Fitting a small helical binder to prephenate dehydratase

A tryptophan on one of the target's helices sits in the middle of this binding site, with leucines, glutamates and amide side chains around it and proline-bearing stretches nearby. The target is prephenate dehydratase from Lactobacillaceae, an enzyme of phenylalanine biosynthesis, and the binder is a 92-residue miniprotein. All structures and outcomes here come from computational prediction, and real binding may differ.

Target sequence: MKIINTLGPKQTDSYKAAQYLAEREEVDIRLHDSFDDIYSDLSSLKDEYMLVPVAFRSAQSNDNWVDNNYKYVDQLAIVDTFFLPTMPMILVRNLHQDNQKVVLHPATSAFLHDFDEDLIHDYVSSKPEALEKFLHGDYAYAIISEEWFENAMNQGIDGSQFEVIKRFSPTMIWCLYKIIGK

Starting binder: SKKKVKKYKKKLEDVLGDDAEEFFDGLVKASKDVGVDFDDPEEVLEKMVENKDYAKAVRKKQFLKFLKNADKNDDQADKTFEALQLLPQLNQ

Here is the predicted structure of the unmutated complex.
Amino acid sequence: MKIINTLGPKQTDSYKAAQYLAEREEVDIRLHDSFDDIYSDLSSLKDEYMLVPVAFRSAQSNDNWVDNNYKYVDQLAIVDTFFLPTMPMILVRNLHQDNQKVVLHPATSAFLHDFDEDLIHDYVSSKPEALEKFLHGDYAYAIISEEWFENAMNQGIDGSQFEVIKRFSPTMIWCLYKIIGK
Amino acid sequence: SKKKVKKYKKKLEDVLGDDAEEFFDGLVKASKDVGVDFDDPEEVLEKMVENKDYAKAVRKKQFLKFLKNADKNDDQADKTFEALQLLPQLNQ
């Protein structure tokens, strides 16, 4: 049985990628607070596995997948790579608000790079918070989870005032390492 | 109607596990917030079966409360999200 170390919590694309592996083989998924924690603890994780996206960039340091792949060349062996779509995000318009404000998590701001309106960005600390604030009606736009927005409509929130402008589900490249110690 | 409610309550309990009591307390509070004061979550569920407008109001209130608290307990958030997806099925 493989022990797969990756980023938590269960709402992450990392957990979804680990579940994809769990459908194909017998694995035990272990969730960590950051990839930095996993990388710093490789010697104690010998013979286990690490699942990391090639898009990894540390929120705490300047570390990224590219530099770490070279830095840990003697401790990590790539044993699998695969592609998965990310959990879909949507840009939604509130037809009853014209204030040119968008509520979003900072990590999703790059999705607006080709949107040709100048919007005032109001950042939140979580994607559910973006949805909660958007549903109050104070924002012309939001970037939010498609699944959570659909759930809101199913709970009886009137969707007639909302228009989905764009959907984002970029493909993520996942790298599975076997952790080999020296 | 009571049989449907008991079957449905059991379905929610299976999803929620140890978090079921908190979820049902939330439904009672959501009902009170929309103007109907019940002490028993089964009474809330029974009225939700009977009255679509009440059901929508209660579900909406419960969902908005969930959104405010979703980051505090990730495992509970997952179970609560699944339970919330089941609630509209009560009227379907």
């Amino acid at each position: 049985m493989k022990i797969i170390n990756t980023l938590g919590p269960k709402q992450t694309d990392s957990y979804k990628a680990a579940q994809y592996l769990a459908e194909r083989e017998e694995v035990d998924i272990r969730l960590h607070d950051s990839f930095d924690d996993i990388y710093s603890d490789l010697s104690s994780l010998k013979d286990e596995y690490m699942l990391v996206p090639v898009a990894f960039r540390s929120a705490q340091s300047n570390d990224n997948w590219v530099d770490n792949n070279y830095k840990y060349v003697d401790q990590l062996a790539i044993v699998d790579t695969f592609f998965l779509p990310t959990m879909p995000m949507i840009l939604v318009r509130n037809l009853h608000q014209d204030n040119q404000k968008v509520v979003l998590h900072p990590a999703t701001s790059a999705f607006l790079h080709d949107f040709d309106e100048d919007l005032i960005h109001d950042y939140v600390s979580s994607k559910p918070e973006a949805l909660e604030k958007f549903l109050h009606g104070d924002y012309a736009y939001a970037i939010i989870s498609e699944e959570w927005f659909e759930n809101a409509m199913n709970q009886g929130i009137d969707g007639s005032q909302f228009e989905v402008i764009k959907r984002f589900s970029p493909t993520m490249i996942w790298c599975l390492y076997k952790i080999i110690g020296k | 109607s009571k049989k449907k409610v008991k079957k449905y309550k059991k379905k929610l309990e299976d999803v929620l596990g140890d978090d079921a009591e908190e979820f049902f307390d939330g439904l009672v509070k959501a009902s009170k917030d929309v103007g109907v004061d019940f002490d028993d979550p089964e009474e809330v569920l029974e009225k939700m079966v009977e009255n679509k407008d009440y059901a929508k109001a209660v579900r909406k209130k419960q969902f908005l409360k969930f959104l405010k608290n979703a980051d505090k307990n990730d495992d509970q958030a997952d179970k609560t999200f699944e339970a919330l997806q089941l609630l509209p099925q009560l009227n379907q």

The binder meets the target with its fourth and fifth helices, laying Phe66, Leu67, Ala70 and Phe81 against that tryptophan, Trp148. Each mutant is made from, and compared with, the best design so far, called the template.

1. D78S changes a binder aspartate on helix 5 that grazes the target's Lys10 and Gln11. Predicted affinity rises, and the mutant becomes the template. Ser78 lightly touches the same residues and also Pro9. A small, neutral side chain may fit more easily against this target loop.

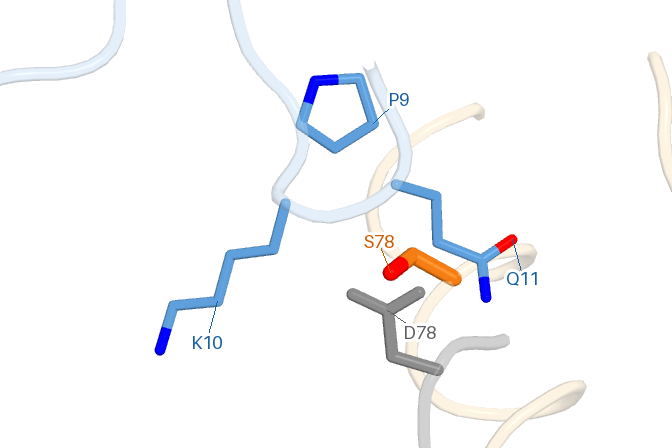
D78S beside the target's Pro9, Lys10 and Gln11, with the old side chain in gray, the new one in orange and target residues in blue. Each close-up shows one of several predicted models, with close polar atoms joined by dashes; the text goes by what most predictions agree on, which may be fewer bonds.

2. F81Y adds a hydroxyl to the binder ring that rests on the target's Glu147, Trp148 and Asn151. The mutant ranks about level, so the template stays. Tyr81 keeps Trp148, reaches Gln11 and hydrogen-bonds to Glu147, but contacts elsewhere are lost, including binder Arg59's hydrogen bond to the target's Gln155. Gains and losses may cancel.

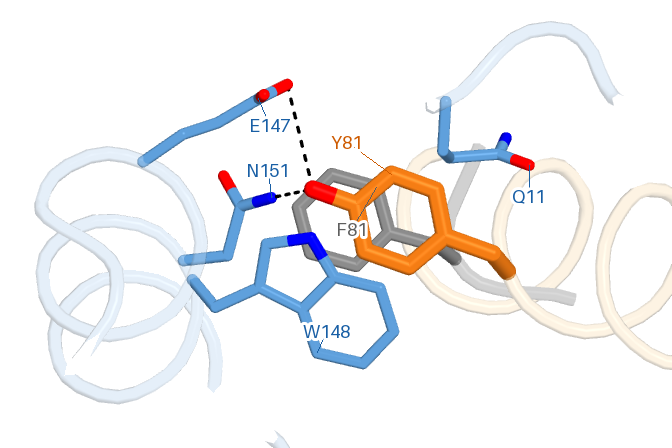
F81Y with the target's Gln11, Glu147, Trp148 and Asn151.

3. F63M, L64E and K68E alter helix 4 together. Phe63 lies against the target's Leu131, Asn151, Ala152 and Gln155, Leu64 brushes Leu135 and Ile157, and Lys68 meets Glu132. The set is predicted to destabilize the complex greatly and is dropped. No reliable binding arrangement emerges. Losing a ring, or placing acids near greasy residues and Glu132, could each be responsible.

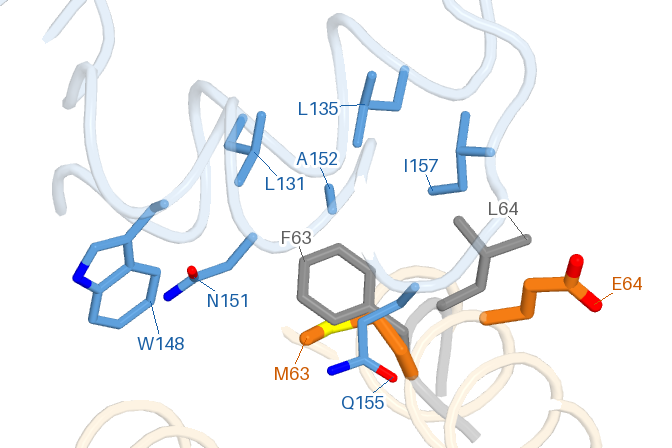
F63M and L64E with target residues including Leu131, Leu135, Trp148 and Ile157.

4. L67Y, D71E and F81M come next. The binder's Leu67 nestles among the target's Pro128, Leu131, Glu132 and Trp148, Asp71 touches Ser126 near the like-charged Glu129, and Phe81 covers Glu147, Trp148 and Asn151. This mutant ranks far lower and is discarded. Its position on the target is uncertain, perhaps because both sides of the packing around Trp148 change at once.

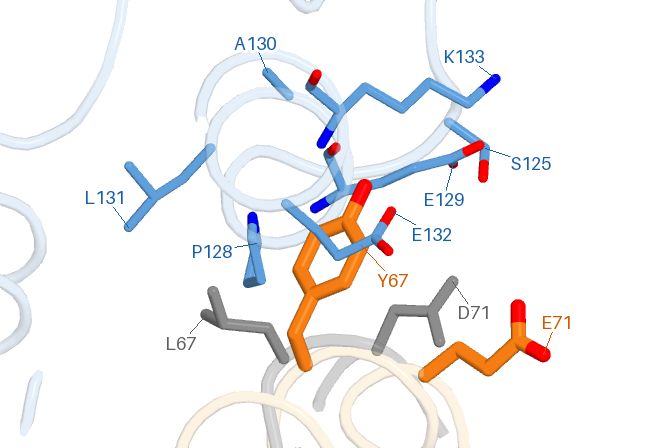
L67Y and D71E laid onto the earlier design's pose, near the target's Pro128, Glu129, Leu131 and Glu132.

5. F63Y, K79R and Q85D are combined. Phe63 sits on the target's Leu131, Asn151, Ala152 and Gln155, Lys79 has no lasting contact, and Gln85 skims Glu147, Asn151 and Gln155. The trio is predicted to improve binding, and all three enter the template. Tyr63 hydrogen-bonds to the backbone of Trp148 and Asp85 to Asn151, while Arg79 stays clear of the target. The binder's Arg59 now bonds to Gln155 through the target's backbone. The new polar links plausibly help, though no single mutation can take the credit.

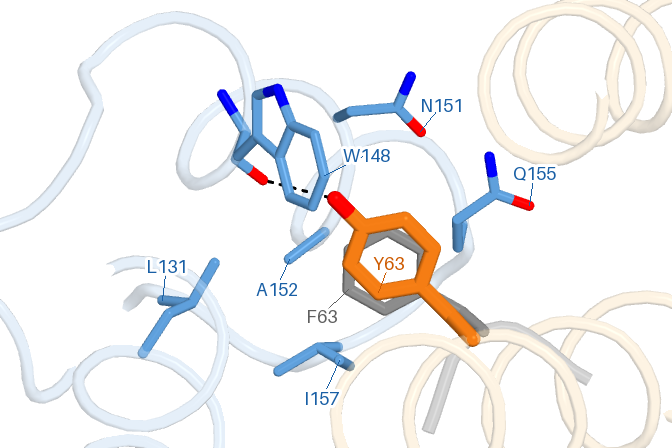
F63Y with target residues including Trp148, Asn151, Ala152 and Gln155.

6. E82D shortens a binder glutamate that just reaches the target's Lys10. Predicted affinity falls, and Glu82 stays. Asp82 makes no lasting contact, and the binder's Leu67 and Ser78 slip off the target's Pro128 and Pro9. The longer acid may be needed to approach the lysine's positive charge.

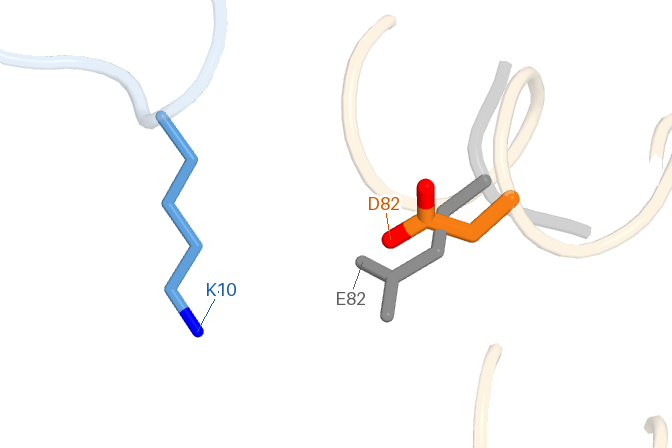
E82D beside the target's Lys10.

7. K60A trims a helix 4 lysine that leans on the target's Ile157. The result is a poorer predicted binder and is set aside. Ala60 still touches Ile157, so the contacts offer little explanation, although a methyl group presumably covers less of it.

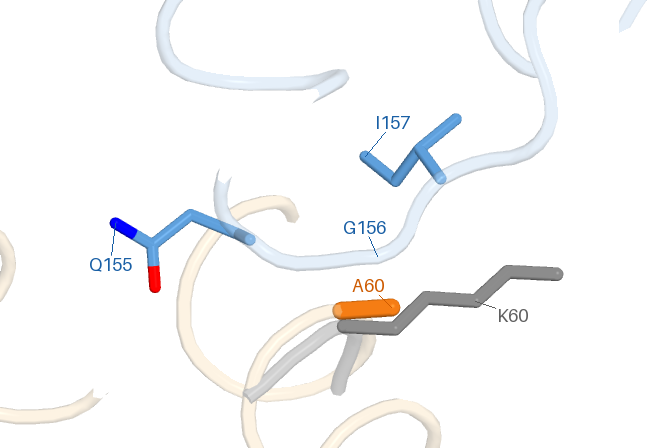
K60A with the target's Gln155, Gly156 and Ile157.

8. Y63F, D71K and P88A are made together. Tyr63 bonds to the target's Trp148 backbone, Asp71 touches Ser126, and Pro88 rests on Gln155. The combination is predicted to impair binding and is not kept. The binder shifts: Phe63, without the hydrogen bond, lies against Leu135, Ala152, Gln155 and Ile157, while Lys71 and Ala88 lose touch with the target. Any of these losses could matter.

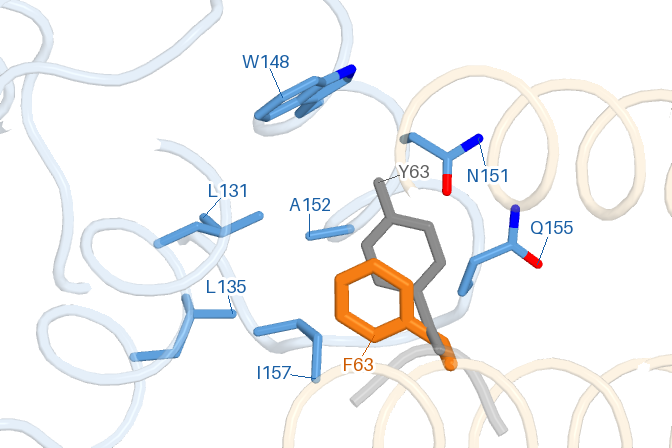
Y63F with target residues including Leu135, Trp148, Ala152 and Ile157.

9. F81M, now alone, replaces the binder ring spanning the target's Gln11, Glu147, Trp148 and Asn151. Predicted affinity falls steeply, so Phe81 remains. Met81 holds only Trp148 and Asn151. Since tyrosine was tolerated, the position seems to need a broad, flat ring, which a flexible hydrophobic chain cannot imitate.

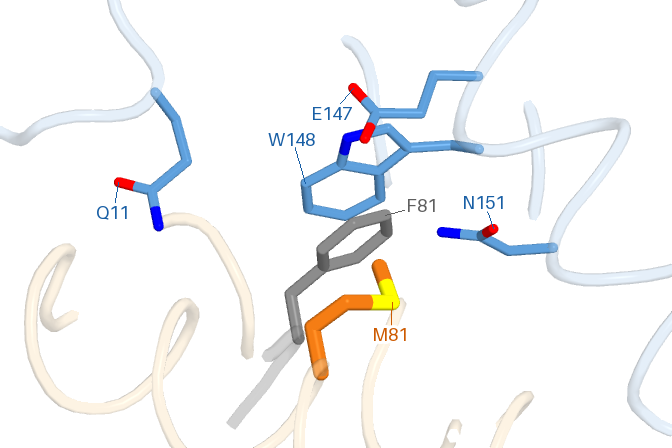
F81M with the target's Gln11, Glu147, Trp148 and Asn151.

10. D74S changes the binder aspartate lying against the target's Pro9. The mutant ranks lower and is left behind. Ser74 still meets Pro9, but the binder's Ser78 loses that proline and Pro88 loses the target's Gln155. The aspartate may help seat helix 5 as a whole.

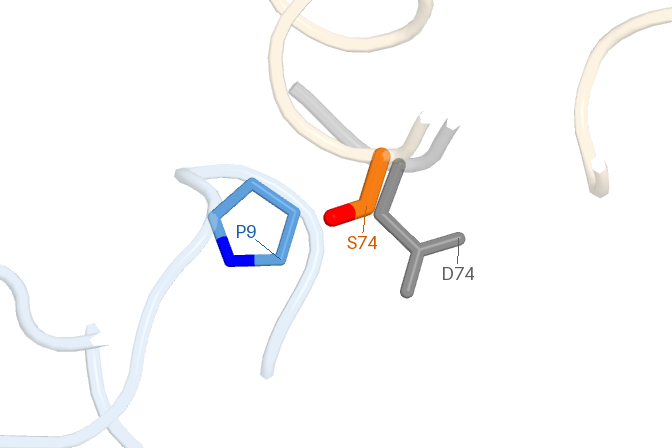
D74S beside the target's Pro9.

11. L67F, D71E and L87F each enlarge a binder side chain. Leu67 fits among the target's Pro128, Leu131, Glu132 and Trp148, Asp71 meets Ser126, and Leu87 grazes Gln155. Together they make a much poorer predicted binder, and none is kept. The model cannot place it with confidence. A ring at 67 may be too bulky, but both mutants with one also carry D71E, so the cause remains open.

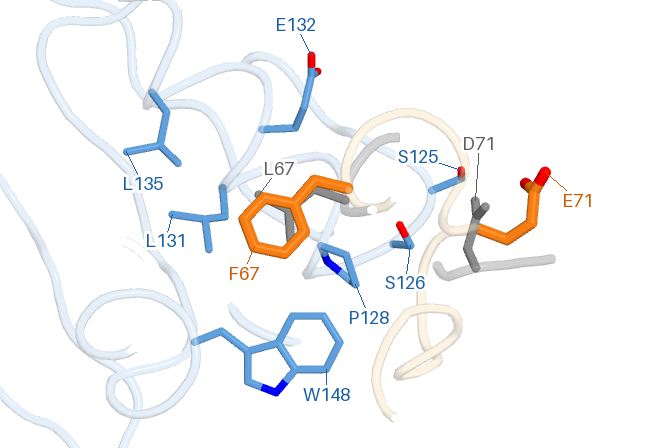
L67F and D71E laid onto the earlier design's pose, near the target's Ser126, Pro128, Leu131, Glu132 and Trp148.

12. D71N removes the charge from the binder aspartate that touches the target's Ser126 close to Glu129. It is predicted to destabilize the complex, and the template is unchanged. Asn71 keeps Ser126 and avoids the pairing of like charges, so the contacts do not account for the loss.

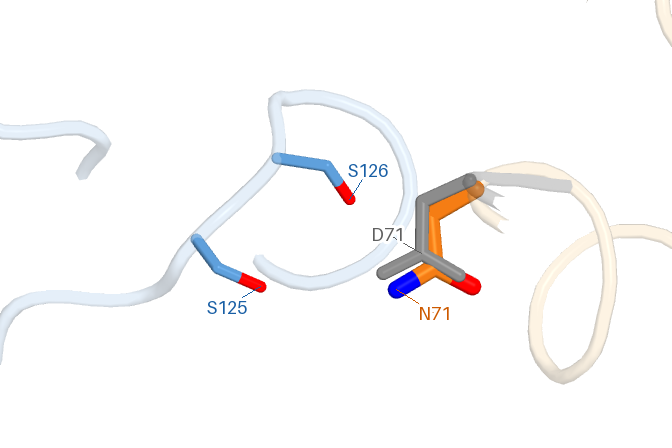
D71N with the target's Ser125 and Ser126.

13. F81N puts a small amide in place of the binder ring on the target's Gln11, Glu147, Trp148 and Asn151. The mutant ranks far lower and is dropped. No dependable docking remains, which fits the idea that an aromatic face here anchors the binder.

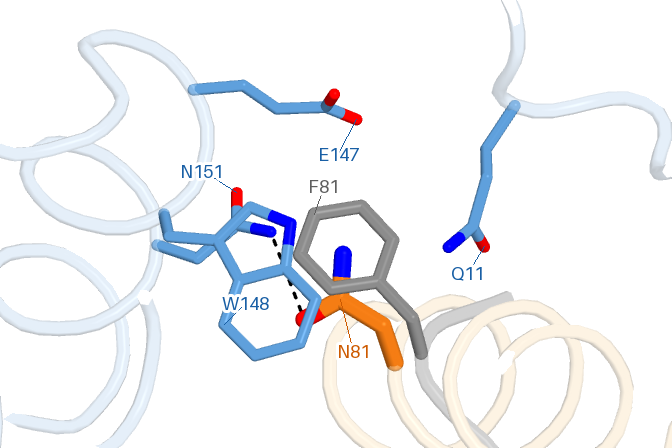
F81N with the target's Gln11, Glu147, Trp148 and Asn151.

14. D71S swaps the binder aspartate on the target's Ser126 for a shorter, neutral residue. Predicted affinity falls, and Asp71 is retained. Ser71 only brushes Ser126. Taken with the asparagine result, this suggests that the carboxylate is useful despite nearby Glu129.

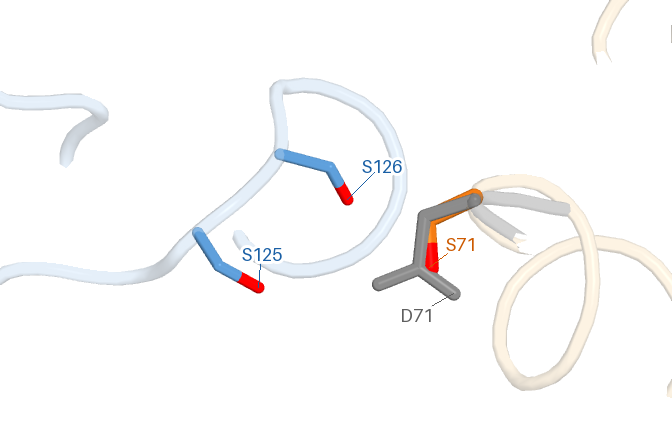
D71S with the target's Ser125 and Ser126.

15. L84Y replaces a helix 5 leucine whose backbone hydrogen-bonds to the target's Gln155. The mutation is predicted to impair binding and is not carried forward. Tyr84 keeps the bond and adds packing against Gln155, while the binder's Asp74 loses the target's Pro9. The hydroxyl finds no bonding partner on the target, which may be a cost.

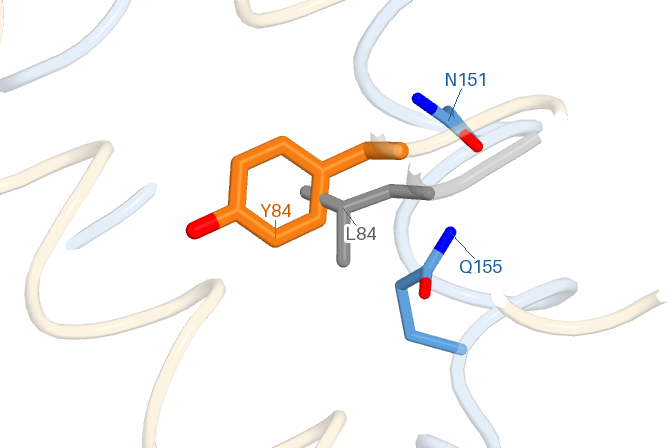
L84Y with the target's Asn151 and Gln155.

16. S78R puts a long, positive side chain where the binder's serine meets the target's Pro9. Predicted affinity falls sharply, so serine stays. Arg78 touches Pro9, Lys10 and Gln11, but the binder's Phe81 loses Gln11 and Pro88 loses the target's Gln155. Arginine probably crowds the loop and brings its charge close to Lys10.

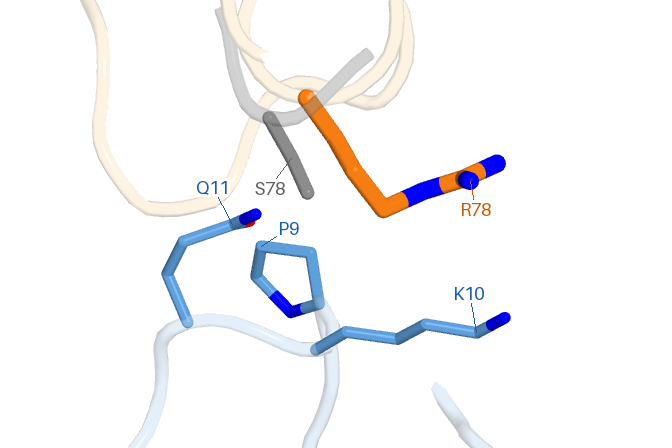
S78R with the target's Pro9, Lys10 and Gln11.

17. L87A shrinks a binder leucine in glancing contact with the target's Gln155. This mutant ranks lower and is discarded. Ala87 still skims Gln155, but its neighbor Pro88 no longer rests there. The leucine may support the end of helix 5.

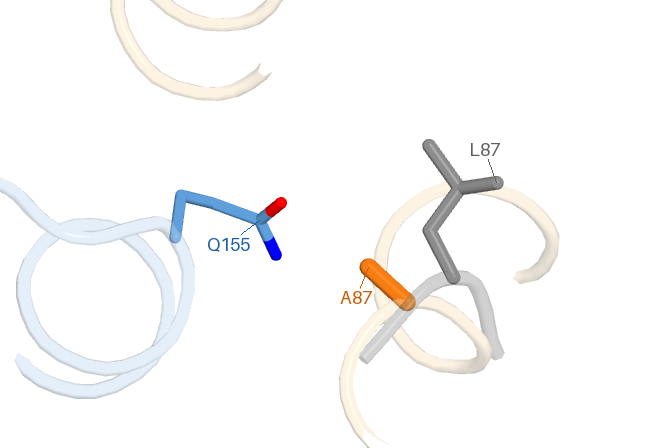
L87A beside the target's Gln155.

18. L84F replaces the binder leucine whose backbone bonds to the target's Gln155. It is predicted to stabilize the complex and joins the template. Phe84 keeps the bond and packs against Gln155, as tyrosine did, but Asp74 stays on the target's Pro9. The ring seems to help only without the hydroxyl.

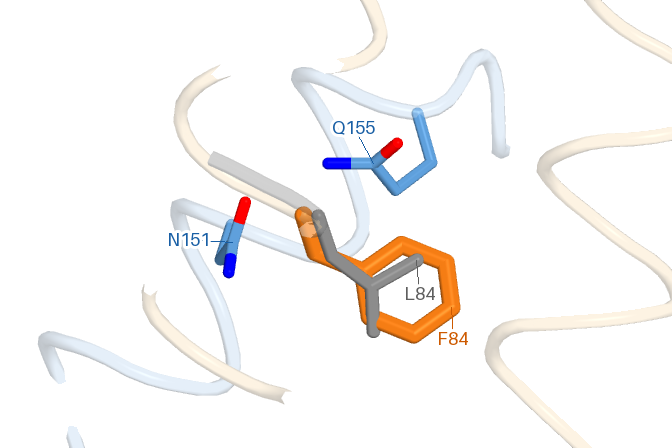
L84F with the target's Asn151 and Gln155.

The best design overall carries F63Y, D78S, K79R, L84F and Q85D. It is a far better predicted binder than the starting design, and its interface is modelled with confidence.

Final binder: SKKKVKKYKKKLEDVLGDDAEEFFDGLVKASKDVGVDFDDPEEVLEKMVENKDYAKAVRKKQYLKFLKNADKNDDQASRTFEAFDLLPQLNQ

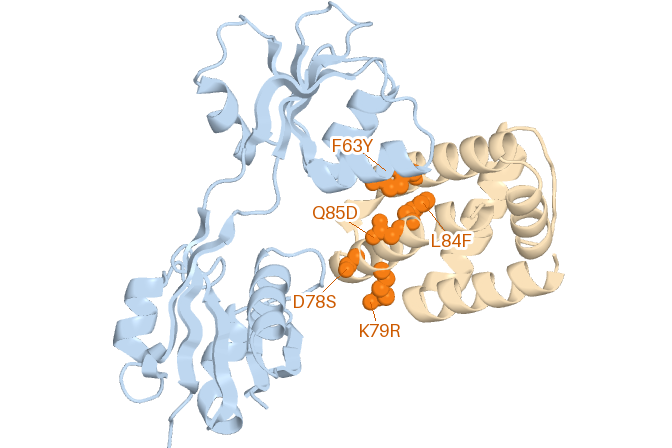
The final complex, with the target in pale blue, the binder in pale orange and side chains that differ from the start as orange spheres.

The predictions favor a binder that surrounds the target's Trp148 with nonpolar side chains: Phe66, Leu67, Ala70 and, most clearly, an aromatic ring at 81. Binder Tyr63 adds a hydrogen bond to the tryptophan's backbone, though its benefit was never isolated. A second cluster gathers on the target's Gln155, using the binder's Arg59, Tyr63, Pro88 and a phenylalanine at 84.

At the binder's edges, the predictions favor a small, neutral serine at 78, aspartates at 71 and 74, glutamate at 82, and the full side chains of Lys60 and Leu87. They argue against methionine or asparagine at 81, arginine at 78 and tyrosine at 84. Rings at 67 and acids at 64 and 68 also deserve caution, although they appeared only alongside other mutations.